Our target is the periplasmic protein CpxP from Escherichia coli.

Here is its sequence: AEVGSGDNWHPGEELTQRSTQSHMFDGISLTEHQRQQMRDLMQQARHEQPPVNVSELETMHRLVTAENFDENAVRAQAEKMANEQIARQVEMAKVRNQMYRLLTPEQQAVLNEKHQQRMEQLRDVTQWQKSSSLKLLSSSNSRSQ

And here is the minibinder we start from: HKNMSLKELLLRIMEELSPEMARRIGDMFPDLEREYEEARANPDEVSEEDLIRLLSHFRFYLHLFYEDEEVMRIVREVVRRV

Structure prediction before any mutation:
Amino acid sequence: AEVGSGDNWHPGEELTQRSTQSHMFDGISLTEHQRQQMRDLMQQARHEQPPVNVSELETMHRLVTAENFDENAVRAQAEKMANEQIARQVEMAKVRNQMYRLLTPEQQAVLNEKHQQRMEQLRDVTQWQKSSSLKLLSSSNSRSQ
Amino acid sequence: HKNMSLKELLLRIMEELSPEMARRIGDMFPDLEREYEEARANPDEVSEEDLIRLLSHFRFYLHLFYEDEEVMRIVREVVRRV
């Protein structure tokens, strides 16, 4: 088996970039039949996507630039925009779930394994940031003194 | 103040898309990858409307494959350069 992943791996850079750039199908080879099924599913999801509502951005701009700041109006507009974002995220999760169901159990295992690897990498980065106490102590000492 | 035309902004976003992202889209939609490559090679020949359509398709499909944050990273990088 080829060990090509070692040649493309850079510890600090990979942990940061790969954890934020993970692709759903990393490590998975789709058959042509699966590709067609995925294509159909993705195209249908795209055609059902609601149009961009530019007026929401204009409304927020007017509220932000108003001489009198109306907190209630800003909150209402922000909630409307947030609810639309939530609905989009739910729809995308539904589509990703449908794509996941098209995978074989073996492919699903690879997907889950890659996800676990990414979670471990993120946990390692978080621990490395916490264990960089010399950098934090140096900054804290200049302030504490 | 935005002195940059919409087309210029869209071309910058297109330039920030990595070749790997374009290939992953091409696995499903080879015609989209071809359109992307043609637009990169001949940007003056691409209409603003075609570029909007192309990037809209790419944005949607990349969002399905990647978390929203990666797509927003690309957009933020382009905006920062302006």

Every structure here is predicted, and every verdict on binding is computed from those structures rather than measured.

## Round 1: E70V

We begin with E70V, in the binder's fourth helix, and computed binding stays about level. Valine replaces a negative charge with a small hydrophobic group, but neither version can be placed reliably on CpxP, so we have no contacts to compare. The starting design remains our parent sequence, the best so far and the one we mutate next.

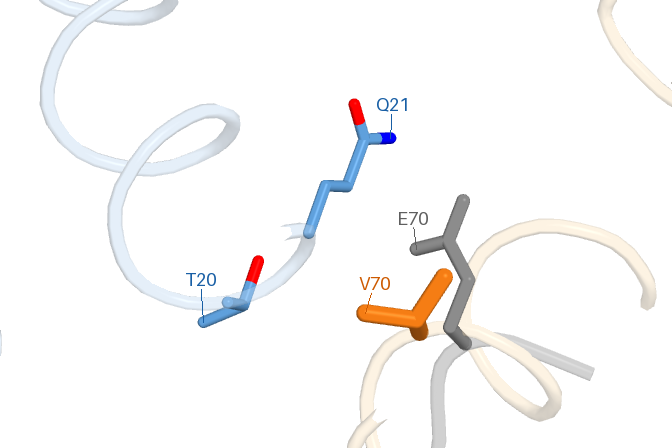
E70V near target Thr20 and Gln21, with the old side chain gray, the new one orange and the target's residues blue, as in all the close-ups. Here and below, any dashes link polar atoms that lie close in one sampled model; a bond that most other predictions lack is treated as absent in the text.

## Round 2: F60Q and E70V

Now we combine F60Q, in the third helix, with E70V. Computed binding goes down. Since E70V alone makes little difference, suspicion falls on trading the aromatic ring for a polar amide, although we still have no trustworthy complex to inspect.

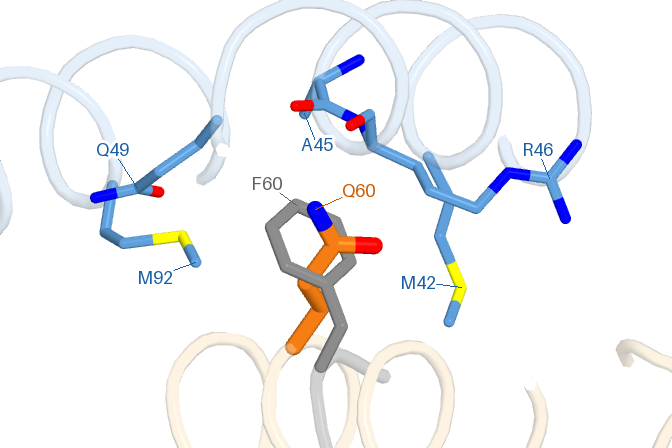
F60Q among target Met42, Ala45, Arg46, Gln49 and Met92.

## Round 3: R53Q

With R53Q, also in the third helix, the binder is predicted to bind more weakly. Glutamine is shorter than arginine and uncharged, but the docking is too uncertain to tie the loss to any target residue.

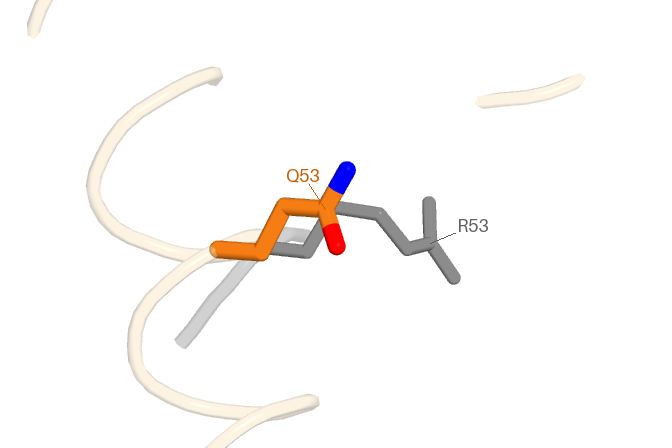
R53Q, with no target residue near enough to be drawn.

## Round 4: D27S and E70N

Next come D27S, in a loop, and E70N, and computed binding drops. Both swap an acid for a neutral polar group. With no dependable pose, and neither mutation tested alone, we cannot say which matters.

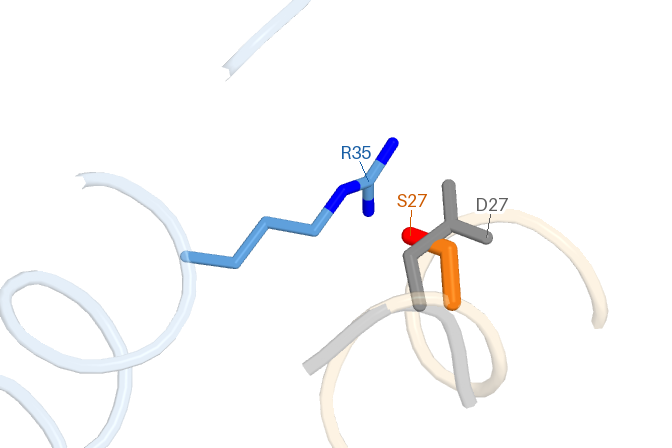
D27S beside target Arg35.

## Round 5: R24H and F60Q

Pair R24H, in the first helix, with F60Q, and the design is predicted to bind more weakly. That echoes round 2, which also removes the binder's Phe60. Here, though, the histidine could share the blame, and the interface remains unresolved.

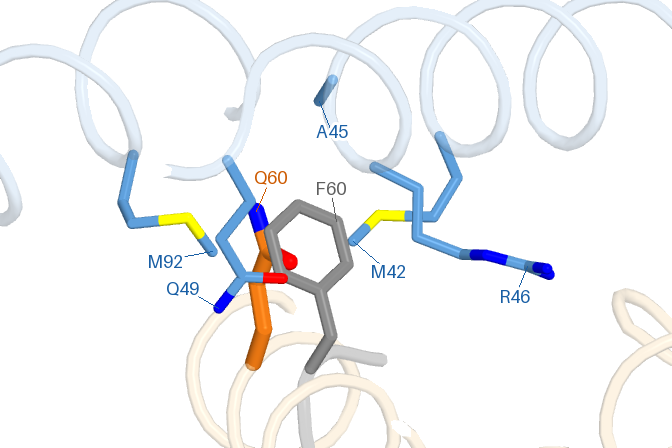
F60Q with target Met42, Ala45, Arg46, Gln49 and Met92 around it.

## Round 6: R24Q and F65Q

R24Q and F65Q put glutamines into the first and third helices, and computed binding hardly moves. Be careful about calling either position unimportant: a binder with no settled place on its target may have little to lose. The parent sequence is still the starting design.

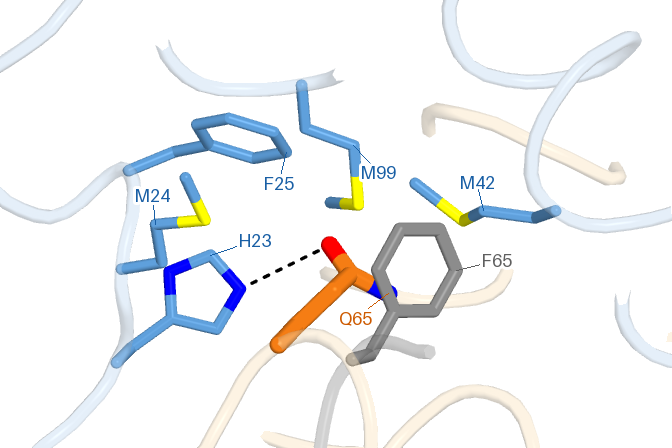
F65Q near target His23, Met24, Phe25, Met42 and Met99.

## Round 7: H57G and E70V

Here we make H57G, in the third helix, together with E70V. Predicted binding is essentially unchanged. Glycine removes the histidine side chain entirely, yet no convincing arrangement on CpxP emerges, and we keep neither mutation.

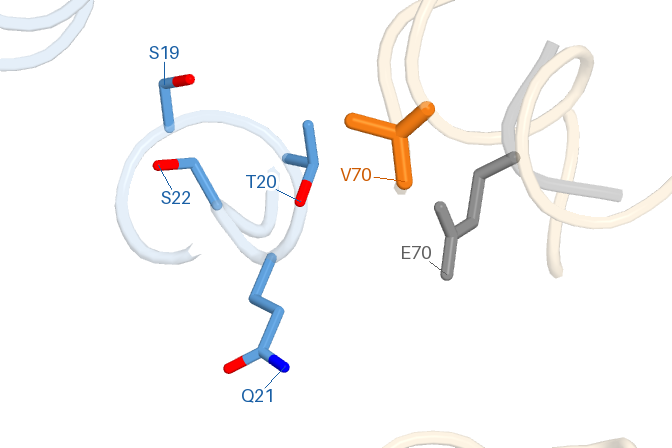
E70V alongside target Ser19, Thr20, Gln21 and Ser22.

## Round 8: H57G and F60Q

Now take H57G with F60Q. Computed binding goes up sharply, and for the first time we have a pose we can read. The binder's Gly57 just grazes target Arg46, while its Gln60 hydrogen-bonds to the backbone of target His47.

Removing the histidine's bulk may let the third helix approach the target. But neither mutation helps when paired with E70V, so the credit belongs to the combination. Both enter the parent sequence.

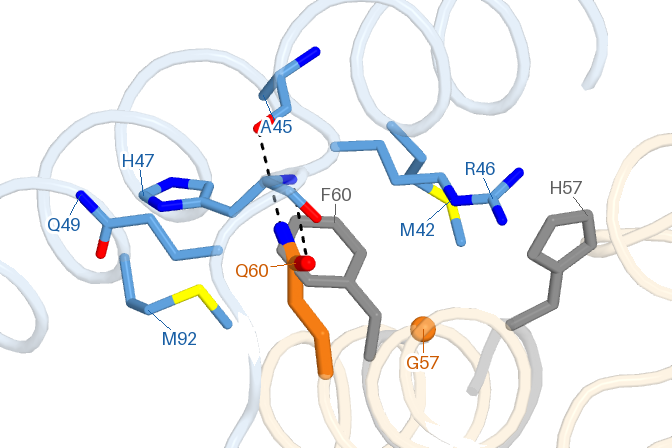
H57G and F60Q with target Met42, Ala45, Arg46, His47, Gln49 and Met92.

## Round 9: H63L and F65K

Further along the third helix we try H63L and F65K, and the design is predicted to bind far more weakly. In the parent sequence, His63 only brushes target Met92 and Arg96. Phe65, however, nestles against target His23, Phe25, Met42 and Met99, and its backbone hydrogen-bonds to that of target Met24.

The mutant has no reliable pose. A charged lysine probably suits that largely hydrophobic patch poorly, although we cannot separate its effect from the leucine's.

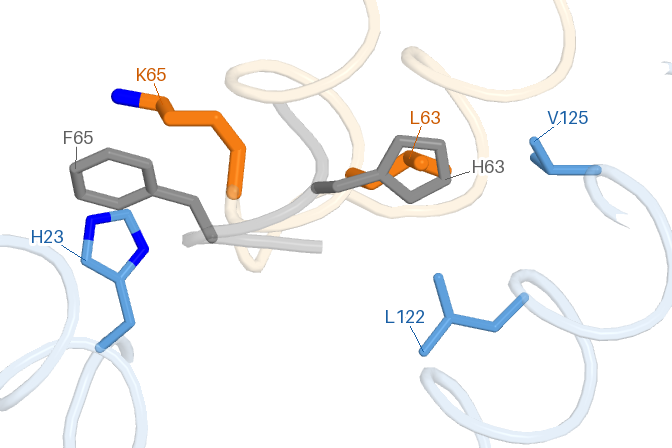
H63L and F65K, with the old binder laid onto the new pose, near target His23, Leu122 and Val125.

## Round 10: Q60N

Q60N shortens the side chain by one carbon, and computed binding goes down. The hydrogen bond to target His47 disappears, perhaps for lack of reach, and asparagine merely skims target Gln49, Arg88 and Met92. The binder also shifts, picking up contacts with target Trp9 and Ser19 while its Tyr66 leaves target Gln21 and Ser22. We keep the parent sequence.

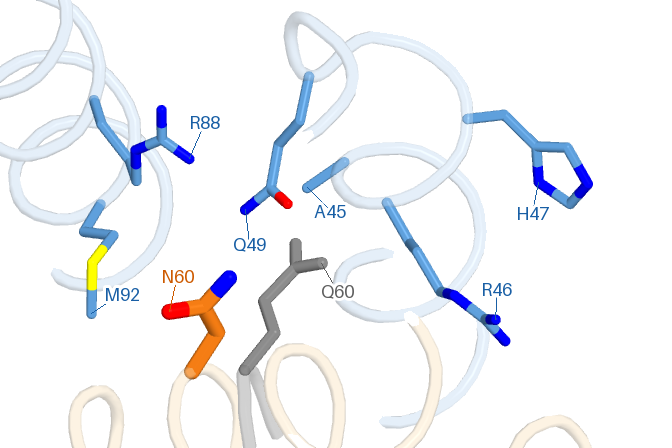
Q60N among target Ala45, Arg46, His47, Gln49, Arg88 and Met92.

## Round 11: R53Q and Q60F

With R53Q and Q60F, which restores the original phenylalanine, the binder is predicted to bind more tightly. Its Arg53 rests against target Glu48 beforehand; Gln53 instead lies against target Pro51 and Val52 and hydrogen-bonds to the Val52 backbone. Phe60 gives up glutamine's bond to target His47 but packs against Ala45, Arg46, Gln49 and Met92.

The pose shifts too, bringing binder Ile52 onto target Val52 and binder His63 onto target Met92, while fourth-helix contacts with target Thr20 are lost. Broader packing along the third helix plausibly explains the gain, though we cannot divide the credit. Notice that R53Q alone hurts in round 3, so context seems to matter. We carry both mutations forward.

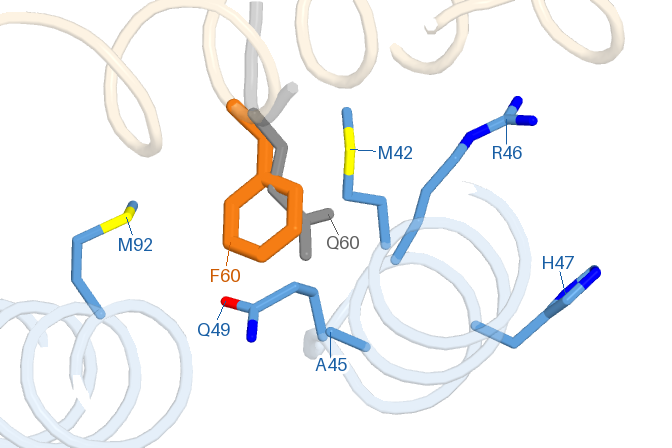
Q60F surrounded by target Met42, Ala45, Arg46, His47, Gln49 and Met92.

## Round 12: E67M

E67M changes the loop after the third helix, and computed binding falls steeply. The binder's Glu67 forms a salt bridge with target Arg96; with methionine, the placement becomes uncertain altogether. The cause could be the lost charge, the hydrophobic group now in this loop, or both.

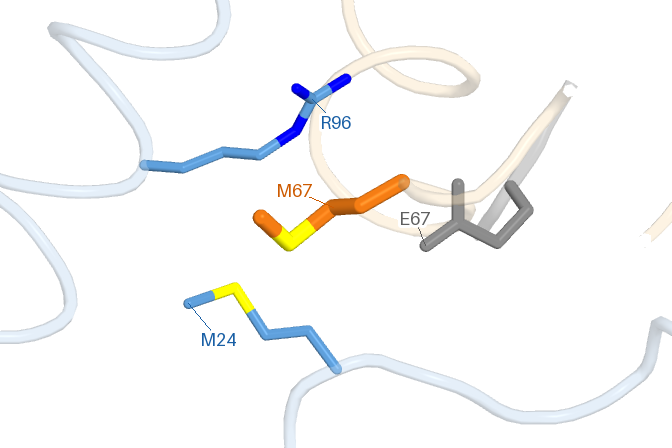
E67M near target Met24 and Arg96.

## Round 13: Y66F

Next door, Y66F leaves computed binding about where it is. Either ring sits against target Ser22 and His23, and either residue's backbone hydrogen-bonds to target Arg96, so the hydroxyl looks dispensable. Elsewhere, contacts with target Thr20 appear, while binder Met28 leaves target Arg39 and binder Glu67 loses its salt bridge. The parent sequence keeps its tyrosine.

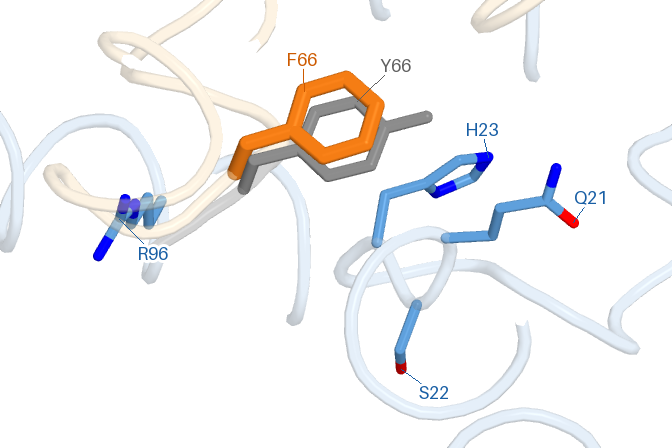
Y66F beside target Gln21, Ser22, His23 and Arg96.

## Round 14: F60M

We return to the third helix with F60M, which is predicted to bind much more weakly. Methionine touches the same target residues as phenylalanine, plus Met42, so the local contacts don't explain the loss.

The pose moves, however. Binder Arg24 gains contacts with target Thr20 and His23, while binder Asp27 loses its salt bridge to target Arg35 and its backbone hydrogen bond to target Arg39. Perhaps the rigid ring holds an orientation that a flexible chain cannot. Phe60 stays.

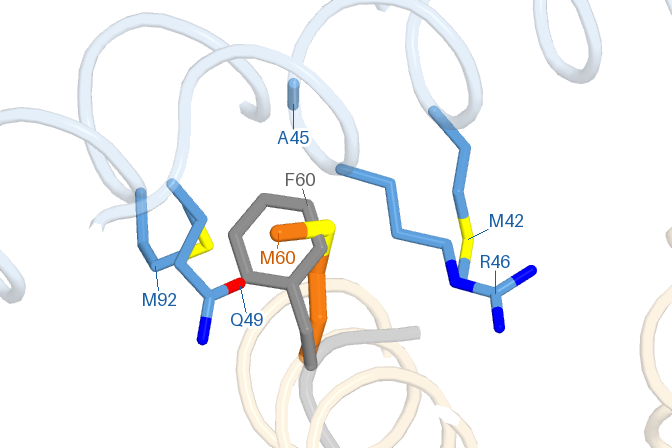
F60M among target Met42, Ala45, Arg46, Gln49 and Met92.

## Round 15: E49N

With E49N, early in the third helix, computed binding goes up slightly. Glutamate makes only glancing contact with target Val52, and asparagine has no consistent partner. Elsewhere, binder Glu70 settles against target Thr20, and binder Glu67 loses its salt bridge to target Arg96.

These contacts don't clearly explain the small gain, but they suggest that round 12 involves more than a broken salt bridge. E49N joins the parent sequence.

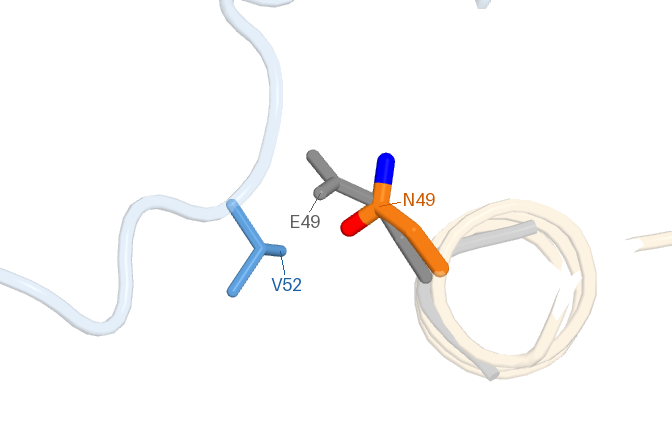
E49N next to target Val52.

## Round 16: D27Q and E69H

Now we pair D27Q with E69H, in the fourth helix, and computed binding goes down a long way. From its loop, binder Asp27 forms salt bridges with target Arg35 and Arg39, despite the like charge of target Glu32 nearby. Binder Glu69 scarcely reaches target Thr20.

The mutant no longer docks convincingly. Neutral glutamine cannot make those salt bridges, so it is the likelier culprit, but this pair doesn't isolate it.

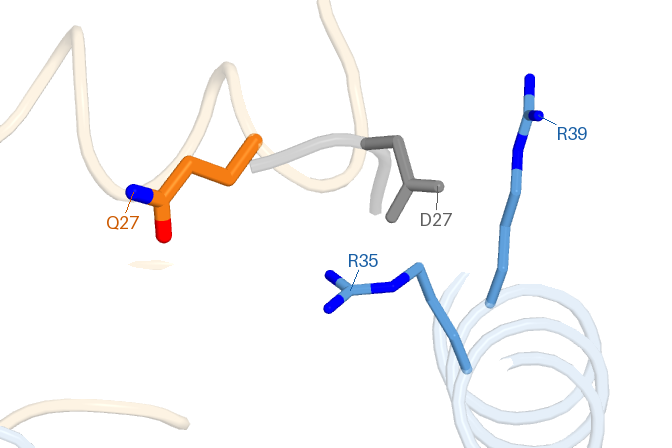
D27Q with target Arg35 and Arg39.

## Round 17: F60Q and L64F

F60Q and L64F, one helical turn apart, give a design predicted to bind far more weakly. In the parent sequence, Phe60 covers target Ala45, Arg46, Gln49 and Met92, and Leu64 fits against target Met42, Met92, Val95 and Met99. Afterward there is no dependable complex. Removing a ring at one site while adding bulk at the next may spoil the fit of this helix face.

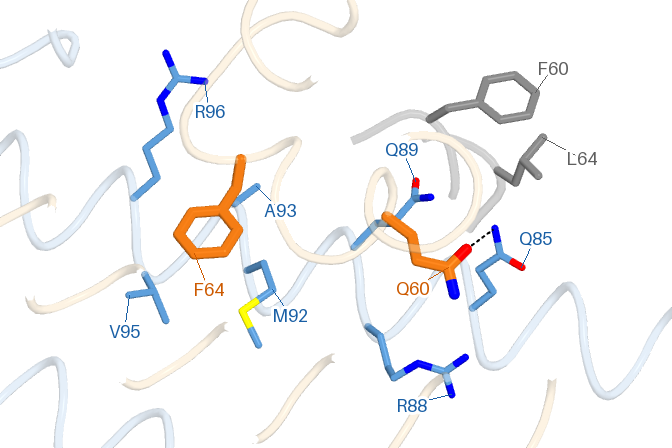
F60Q and L64F, with the old binder laid onto the new pose, near target residues including Arg88, Gln89, Met92, Val95 and Arg96.

## Round 18: M28L

M28L exchanges one hydrophobic loop residue for another, and computed binding drops sharply. The binder's Met28 lies against target Arg35, Met38, Arg39 and Met42, whereas the leucine variant cannot be placed with confidence. Methionine's longer, unbranched chain may reach between those side chains in a way that leucine cannot. We retain the methionine.

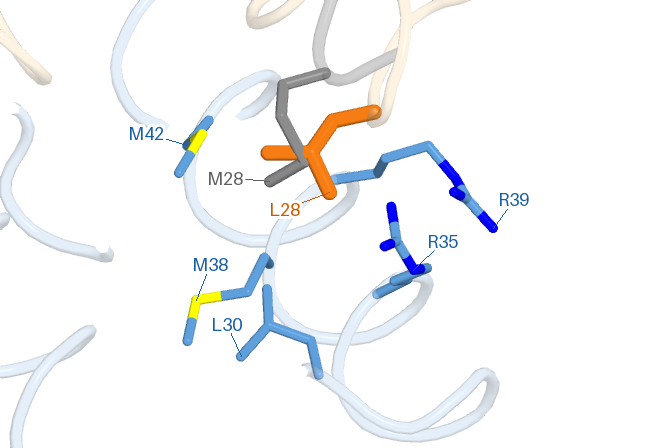
M28L among target Leu30, Arg35, Met38, Arg39 and Met42.

## Round 19: L64F and R73E

Combine L64F with R73E, in the fourth helix, and the binder is predicted to bind more weakly. Phenylalanine meets the same target residues as leucine: Met42, Met92, Val95 and Met99. Where binder Arg73 just brushes target Gln21, Glu73 forms a salt bridge with target Arg18 and leans on Ser19. Other polar contacts appear, including the bridge from binder Glu67 to target Arg96, while binder Glu70 leaves target Thr20.

So added contacts don't guarantee improvement. The larger ring may crowd the hydrophobic patch, but either mutation could be responsible, and we keep neither.

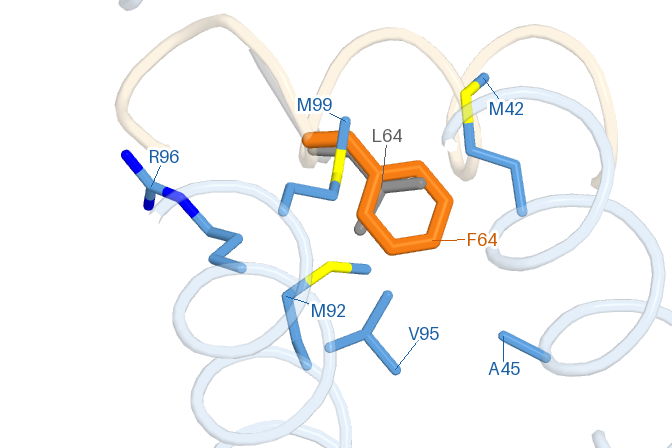
L64F with target Met42, Ala45, Met92, Val95, Arg96 and Met99.

## What CpxP wants from a binder

Our best design overall is the parent sequence from round 15: HKNMSLKELLLRIMEELSPEMARRIGDMFPDLEREYEEARANPDEVSENDLIQLLSGFRFYLHLFYEDEEVMRIVREVVRRV

It differs from the start by E49N, R53Q and H57G, has a confidently modelled interface, and is predicted to bind far more tightly.

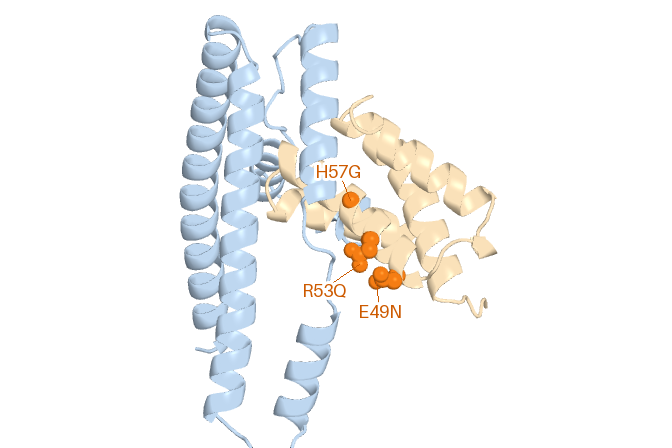
The whole final complex, with CpxP pale blue, the binder pale orange and the side chains that differ from the start as orange spheres.

So what should you take away? The predictions favor a hydrophobic face on the binder's third helix, set against the target's Met42, Met92 and Met99. That means an aromatic ring at 60, leucine at 64 and phenylalanine at 65, though the evidence for the last two comes from paired mutations. They favor this face in company with a tiny glycine at 57 and a glutamine at 53 that reaches the target's backbone. Asparagine at 49 helps slightly, and either tyrosine or phenylalanine serves at 66.

Around that core, the predictions favor acids facing the target's arginines. Binder Asp27 meets target Arg35 and Arg39, with the slender Met28 packed beside it. Binder Asp31 and Glu35 pair with target Arg46, which binder Tyr61 also lies against, although no round tests those positions.

As for what to avoid, computed binding suffers with leucine at 28, methionine or asparagine at 60, and methionine at 67, and in combinations that neutralize 27, enlarge 64 or put a charge at 65. On this surface, the predictions favor a side chain of matching shape, and being hydrophobic is not enough.